# A nanobody against a DUF721 domain-containing protein

The nanobody covered a mostly helical surface on its target, a DUF721 domain-containing protein from the FCB group of bacteria. A valine-rich stretch formed one side of the site. The other was a helix bearing tryptophan, glutamate, methionine and leucine, with a lysine in the loop just before it.

Target sequence: MRKINSAIDRIVARIAGGNAMLEHRALRDWNVVVGKVVAQVSVPVRVVKGTLYVSVKNSTWRQELSMLKPQILKKYEEKFGAGIIRDIHFQ

Starting nanobody: QVQLVESGGGLVQPGGRLRLSCAASGFTFSSYIMQWYRQSPGTERELVAAILPSRSRTDYGDSVKGRFTISRDNAKTTVYLEMNSLKPEDTATYYCSAALLAEQYWGRGTQVTVSS

In silico complex, binder last:
């Protein structure tokens, strides 16, 4: 029996680990992407299926961040490539 | 050249009032979040007030809420901080700031001293 299953498993692990690493870095890089002003009123929580979940201090900031979402997504695409962060949910 | 120039600071007794102004130039004022920060020696710079471009909504630090009012005049590209019921703990250098995402600009600051 050749080791094709083992080689495939290693390729899948590398791809899965790479996405998980990029998603983790996307969480950590929130303040760099949005700047200190927004970072002081918001906290990134998790990434689920390409959606970044962000907890926001109040409805005033939530409305402002929702208006900035296209610009924020563009920054994430530039930094991590398409497909890592495709949407942001403000809660 | 982006410029933010604060004015209106000074020495005032407890319970007094001051009005700070920040004249802005060199950027599209109406698109930026305008803020006032303050810092005392030996402390971290803290947010005092913010006024957002969207419908000019505001937010305040807990220690100044109800006593300070931020406002903006987009035609004059100026942001204001009305400071009432001043306390000794309000003594600090007050900085005007303009931010759009990671882009942030600062003024040189104006000193406010509240002392009997």

All structures and outcomes described here were computed, with each effect judged at the predicted interface, and none was measured. Each candidate carried one swap and was compared with the working design, the best one up to that point. Numbering is sequential along each chain and follows no antibody scheme.

## CDR3 between the target's helices

The first candidate changed binder Leu100 to Phe, where the leucine only grazed target Leu68 and Gln71. Predicted binding was improved. Phe100 rested against Leu68, although neighboring binder Leu101 lost its contact with Gln71. The larger ring probably reached nonpolar surface that leucine had left uncovered. Phe100 entered the working design.

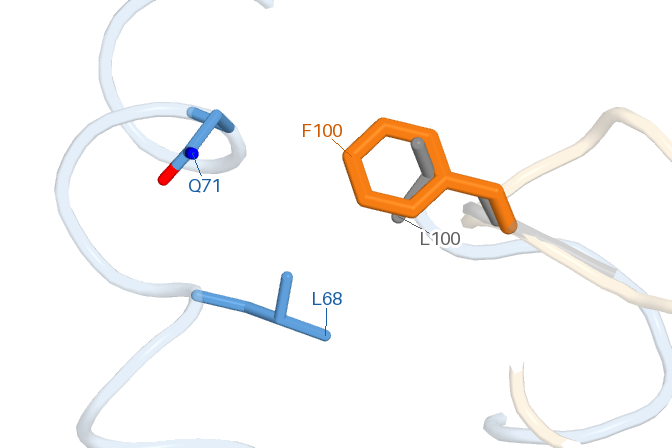
Leu100 to Phe, with the old side chain in gray, the new one in orange, and target Leu68 and Gln71 in blue. The close-ups each come from a single predicted structure, whose polar contacts are dashed; the text follows the consensus of the predictions, so the two can differ.

Binder Leu101, which lay against target Val34 and Lys75, was swapped to Ile. This candidate ranked far worse and was dropped. It had no reliable placement on the target, so new contacts could not be read. Isoleucine is as hydrophobic as leucine but branches nearer the backbone, suggesting that shape mattered here.

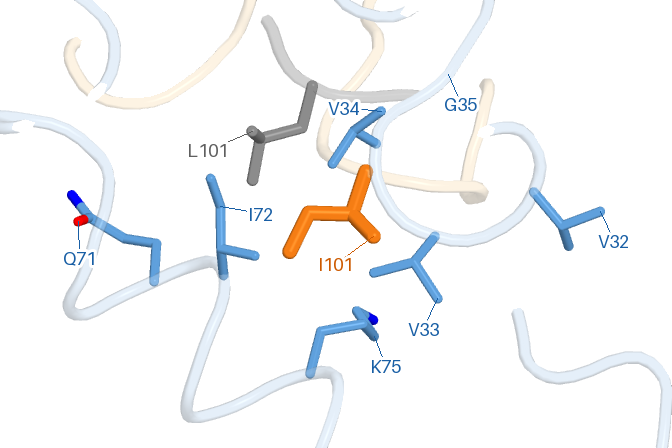
Leu101 to Ile, near target Val34, Gln71, Ile72 and Lys75.

Ala102 to Pro altered a binder residue that lightly brushed the target from Val32 to Gly35. The swap was predicted to destabilize the complex severely, and the binding geometry became uncertain. Proline restricts the backbone and removes its amide hydrogen, which may have distorted the loop beside Leu101.

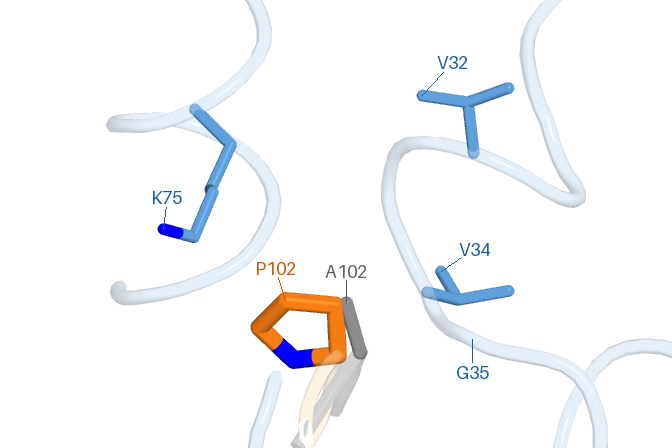
Ala102 to Pro, overlaid on the earlier design's pose, with target Val32, Val34, Gly35 and Lys75.

## CDR2 along target Trp61 and Glu64

Binder Ala50 sat against target Trp61 and was changed to Lys. This was expected to hurt a great deal, and no convincing bound arrangement emerged. A long, charged side chain was probably hard to fit where a methyl group had met the indole ring.

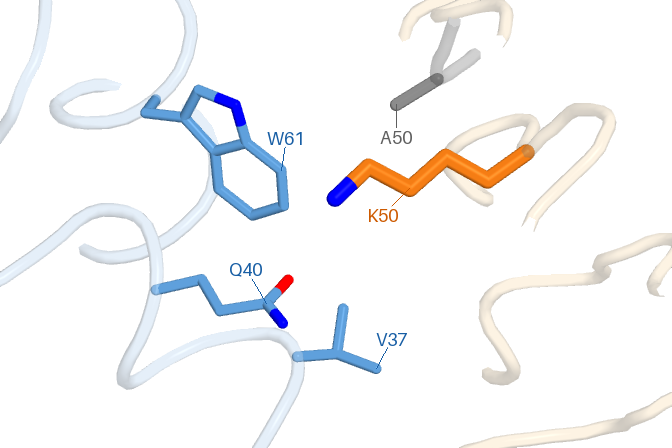
Ala50 to Lys, beside target Val37, Gln40 and Trp61.

Next came binder Ser54 to Gly. The serine hydrogen-bonded to target Glu64 through both its backbone and its side chain. Predicted binding was sharply reduced, leaving no trustworthy contacts to inspect. Glycine removes the side chain and loosens the backbone, so the loop may have stopped holding its shape against the helix.

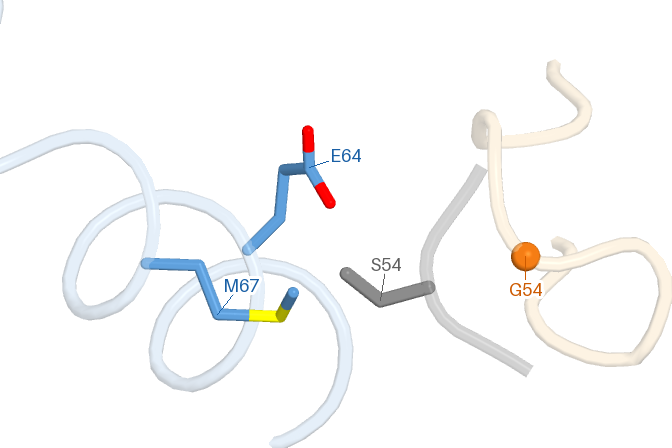
Ser54 to Gly, with target Glu64 and Met67.

Binder Asp59 formed a salt bridge with target Lys57, and it both touched and hydrogen-bonded to target Trp61. Asp59 to Leu ranked worse. The leucine settled on target Gln40 and Val41 instead, and the interface shifted. Binder Ile33 and Ala50 lost Trp61, and binder Leu52 lost target Thr60. Meanwhile binder Tyr37 met target Lys36, Ala50 met target Val37, and binder Ser56 hydrogen-bonded to target Glu64. These gains apparently did not repay the loss of the polar anchor and the packing around Trp61.

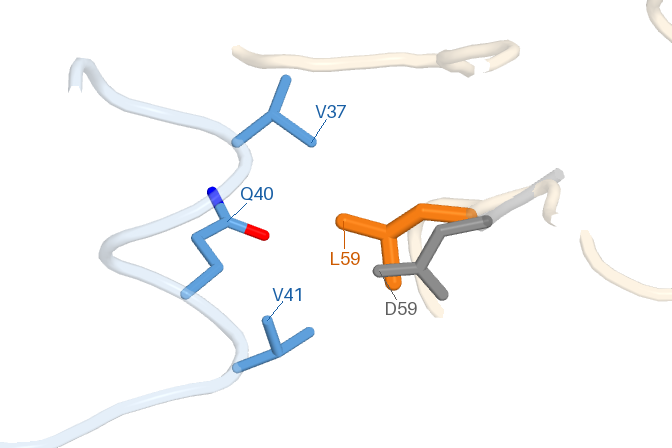
Asp59 to Leu, with the old binder overlaid on the new pose near target Val37, Gln40 and Val41.

Asp59 to Gly replaced the same partner of target Lys57 and Trp61. It was predicted to be very harmful, and the nanobody could not be placed with confidence. Glycine offered no substitute for the carboxylate, which likely explained the loss. Asp59 stayed.

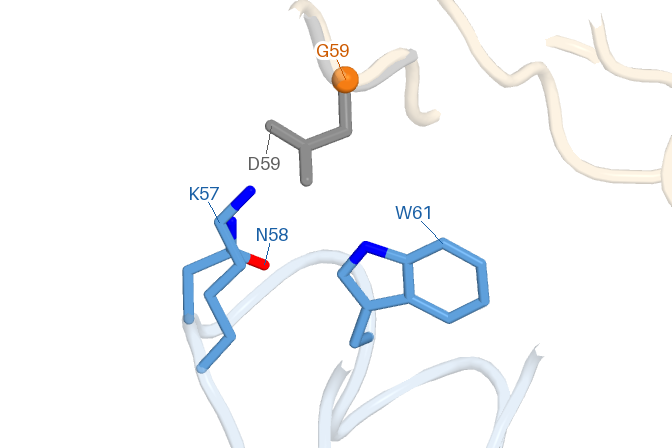
Asp59 to Gly, superimposed on the earlier pose, with target Lys57, Asn58 and Trp61.

Binder Ser54, with its hydrogen bonds to target Glu64, was then swapped to Tyr. This was predicted to stabilize the complex. Tyr54 kept the backbone bond and lay across target Gln63, Glu64 and Met67. The serine's side-chain bond thus appeared dispensable when a broad ring covered the helix. Tyr54 joined Phe100 in the working design.

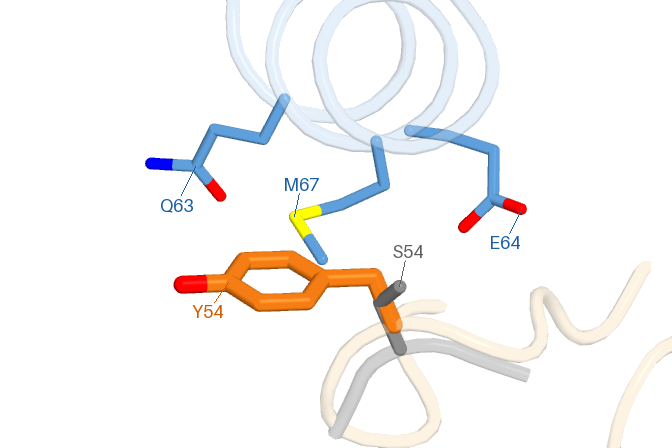
Ser54 to Tyr, alongside target Gln63, Glu64 and Met67.

Pro53 to Asn changed a binder residue that leaned on target Glu64. Predicted binding was essentially unchanged. Asn53 made a backbone hydrogen bond to Glu64, while binder Ile33 gained contact with Glu64 and lost target Val37. The gains and losses may have cancelled, and the working design kept Pro53.

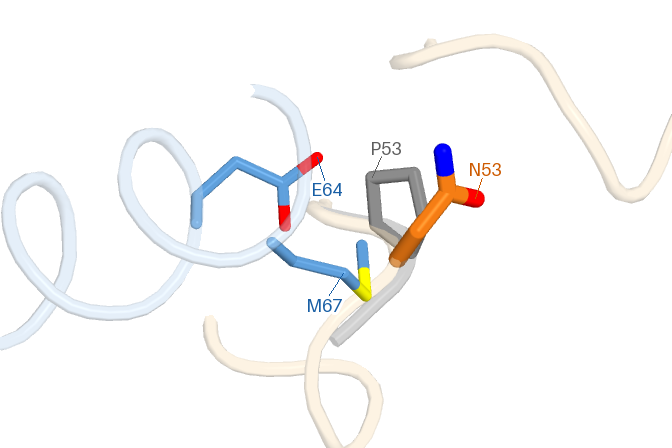
Pro53 to Asn, next to target Glu64 and Met67.

## Aliphatic contacts across the CDRs

Binder Leu101 to Ile was tried again, now with Tyr54 present and the leucine still touching target Val34 and Lys75. The candidate again ranked far worse, without a dependable model of the complex. The added packing in CDR2 evidently could not offset the altered branching in CDR3.

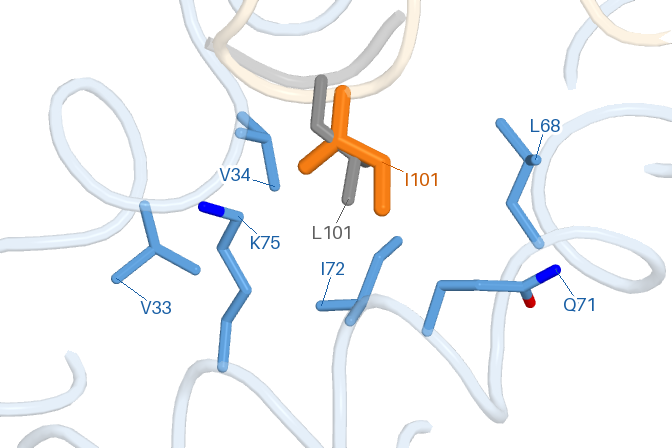
Leu101 to Ile, among target Val34, Leu68, Gln71, Ile72 and Lys75.

Binder Leu52 nestled among target Thr60, Trp61 and Glu64. Swapping it to Asn was expected to hurt badly, and the nanobody's position was left unresolved. Asparagine is roughly similar in size but polar, and burying its amide against the tryptophan was probably costly.

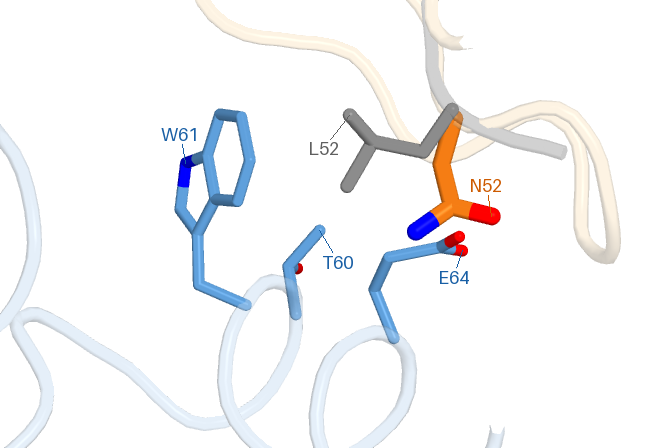
Leu52 to Asn, placed on the earlier design's pose, with target Thr60, Trp61 and Glu64.

In CDR1, Ile33 to Val shortened a side chain that spanned target Val37 and Trp61. Predicted binding was greatly reduced. Val33 still touched Trp61 but no longer reached Val37. Isoleucine's extra carbon seemed to help link the two sides of the site, and Ile33 was retained.

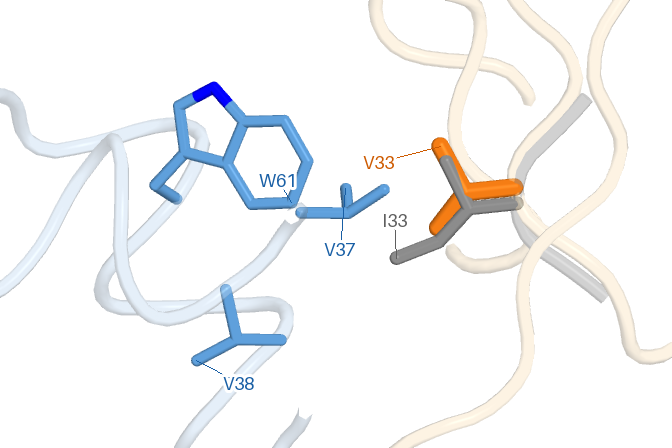
Ile33 to Val, with target Val37, Val38 and Trp61.

## The target's Lys57 and Lys75 edges

Binder Asp59, still paired with target Lys57 and hydrogen-bonded to Trp61, was changed to Tyr. The swap was predicted to destabilize the complex strongly and gave no credible binding mode. Tyrosine can form hydrogen bonds, but it is bulky and uncharged, so it presumably could not stand in for the compact carboxylate.

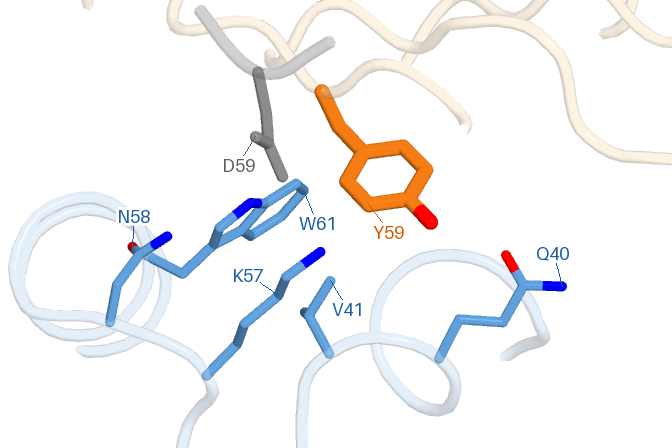
Asp59 to Tyr, near target Gln40, Val41, Lys57 and Trp61.

Leu101 to Ala trimmed the binder side chain that met target Val34 and Lys75. This was predicted to be highly harmful, and the resulting contacts were too uncertain to interpret. A methyl group probably fell short of the valine and the hydrocarbon stem of the lysine.

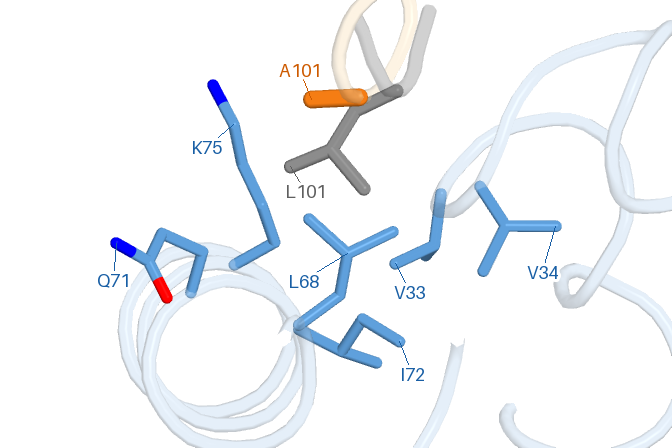
Leu101 to Ala, overlaid on the earlier pose, with target Val34, Gln71, Ile72 and Lys75.

## CDR2 from target Met67 to Lys57

Binder Tyr54 covered target Gln63, Glu64 and Met67, with a backbone hydrogen bond to Glu64. Tyr54 to Leu ranked worse. Leucine kept the same partners and the same bond, so the contacts alone did not explain the difference. A flat ring may simply have covered this surface better, and Tyr54 remained.

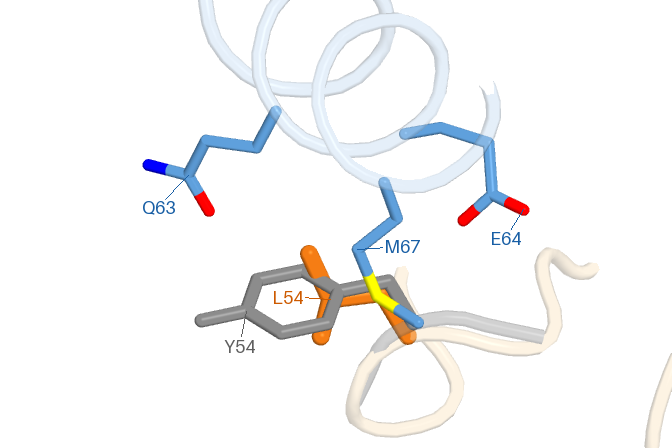
Tyr54 to Leu, beside target Gln63, Glu64 and Met67.

Asp59 to Ala removed the binder carboxylate that engaged target Lys57 and Trp61. Predicted binding was much reduced, with no well-defined complex. Leucine, glycine, tyrosine and alanine had now all ranked below aspartate, pointing to a need for its charge and hydrogen bonding more than for any particular size.

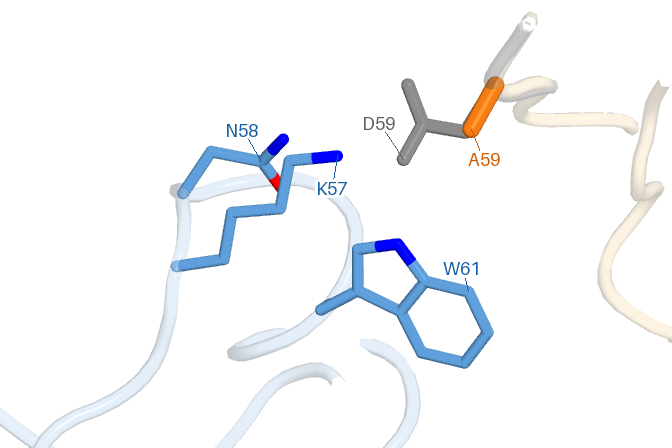
Asp59 to Ala, superimposed on the earlier design's pose, with target Lys57, Asn58 and Trp61.

Binder Pro53, resting on target Glu64, was swapped to Val. This was expected to help. Val53 made a backbone hydrogen bond to Glu64 and reached target Met67, while binder Ile33 gained Glu64 without giving up target Val37. Asparagine had also made the backbone bond with no net benefit, so the advantage more likely came from the nonpolar contact with Met67, the preserved contact with Val37, or both. Val53 was carried forward.

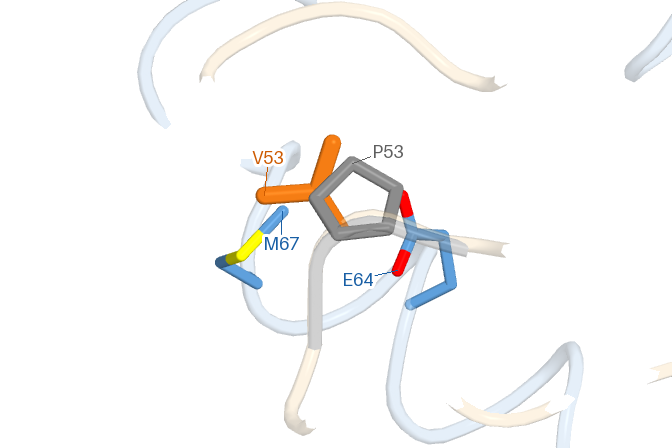
Pro53 to Val, with target Glu64 and Met67.

## CDR3 beside target Val34

In this working design, binder Leu101 touched target Val34, Gln71 and Lys75. Leu101 to Asn ranked far worse and yielded no reliable structure of the complex. Asparagine branches at the same point as leucine, so the result suggested that the position needed nonpolar character as well as shape. Leu101 was kept.

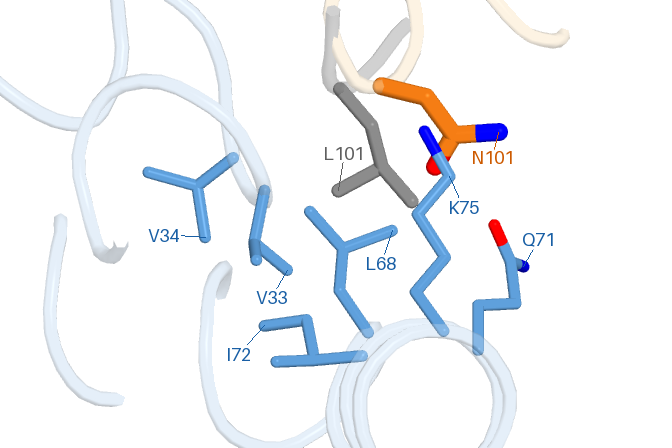
Leu101 to Asn, among target Val34, Leu68, Gln71, Ile72 and Lys75.

## The whole interface

The best design overall combined Leu100 to Phe, Ser54 to Tyr and Pro53 to Val. It ranked far better than the starting nanobody, and its interface was predicted with confidence.

Final nanobody: QVQLVESGGGLVQPGGRLRLSCAASGFTFSSYIMQWYRQSPGTERELVAAILVYRSRTDYGDSVKGRFTISRDNAKTTVYLEMNSLKPEDTATYYCSAAFLAEQYWGRGTQVTVSS

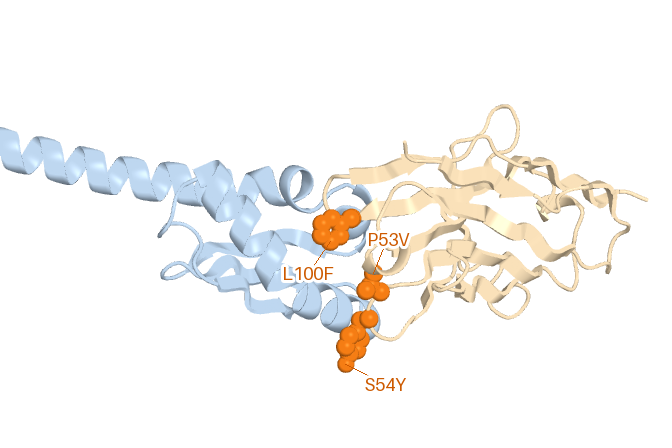
The whole final complex, with the target in pale blue, the binder in pale orange, and the side chains that differ from the start as orange spheres.

The predictions favored a binder built around closely fitted aliphatic side chains and a charged anchor. Binder Ile33 bridged target Val37 and Trp61, binder Leu52 sat among target Thr60, Trp61 and Glu64, and binder Leu101 lay against target Val34, Gln71 and Lys75. Binder Asp59 supplied the anchor through its salt bridge to target Lys57 and hydrogen bond to Trp61.

Predicted gains came from covering more of the target helix from Gln63 to Gln71. The preferred binder residues were an aromatic Phe100 over target Leu68, and a nonpolar Val53 and aromatic Tyr54 over target Met67, both with backbone hydrogen bonds to Glu64.

The predictions disfavored uncharged replacements for binder Asp59, polar amides at 52 or 101, a long charged residue at 50, glycine at 54 and proline at 102. They also argued against shortening or reshaping the aliphatic contacts, where even swaps as conservative as Ile33 to Val and Leu101 to Ile carried a large predicted cost.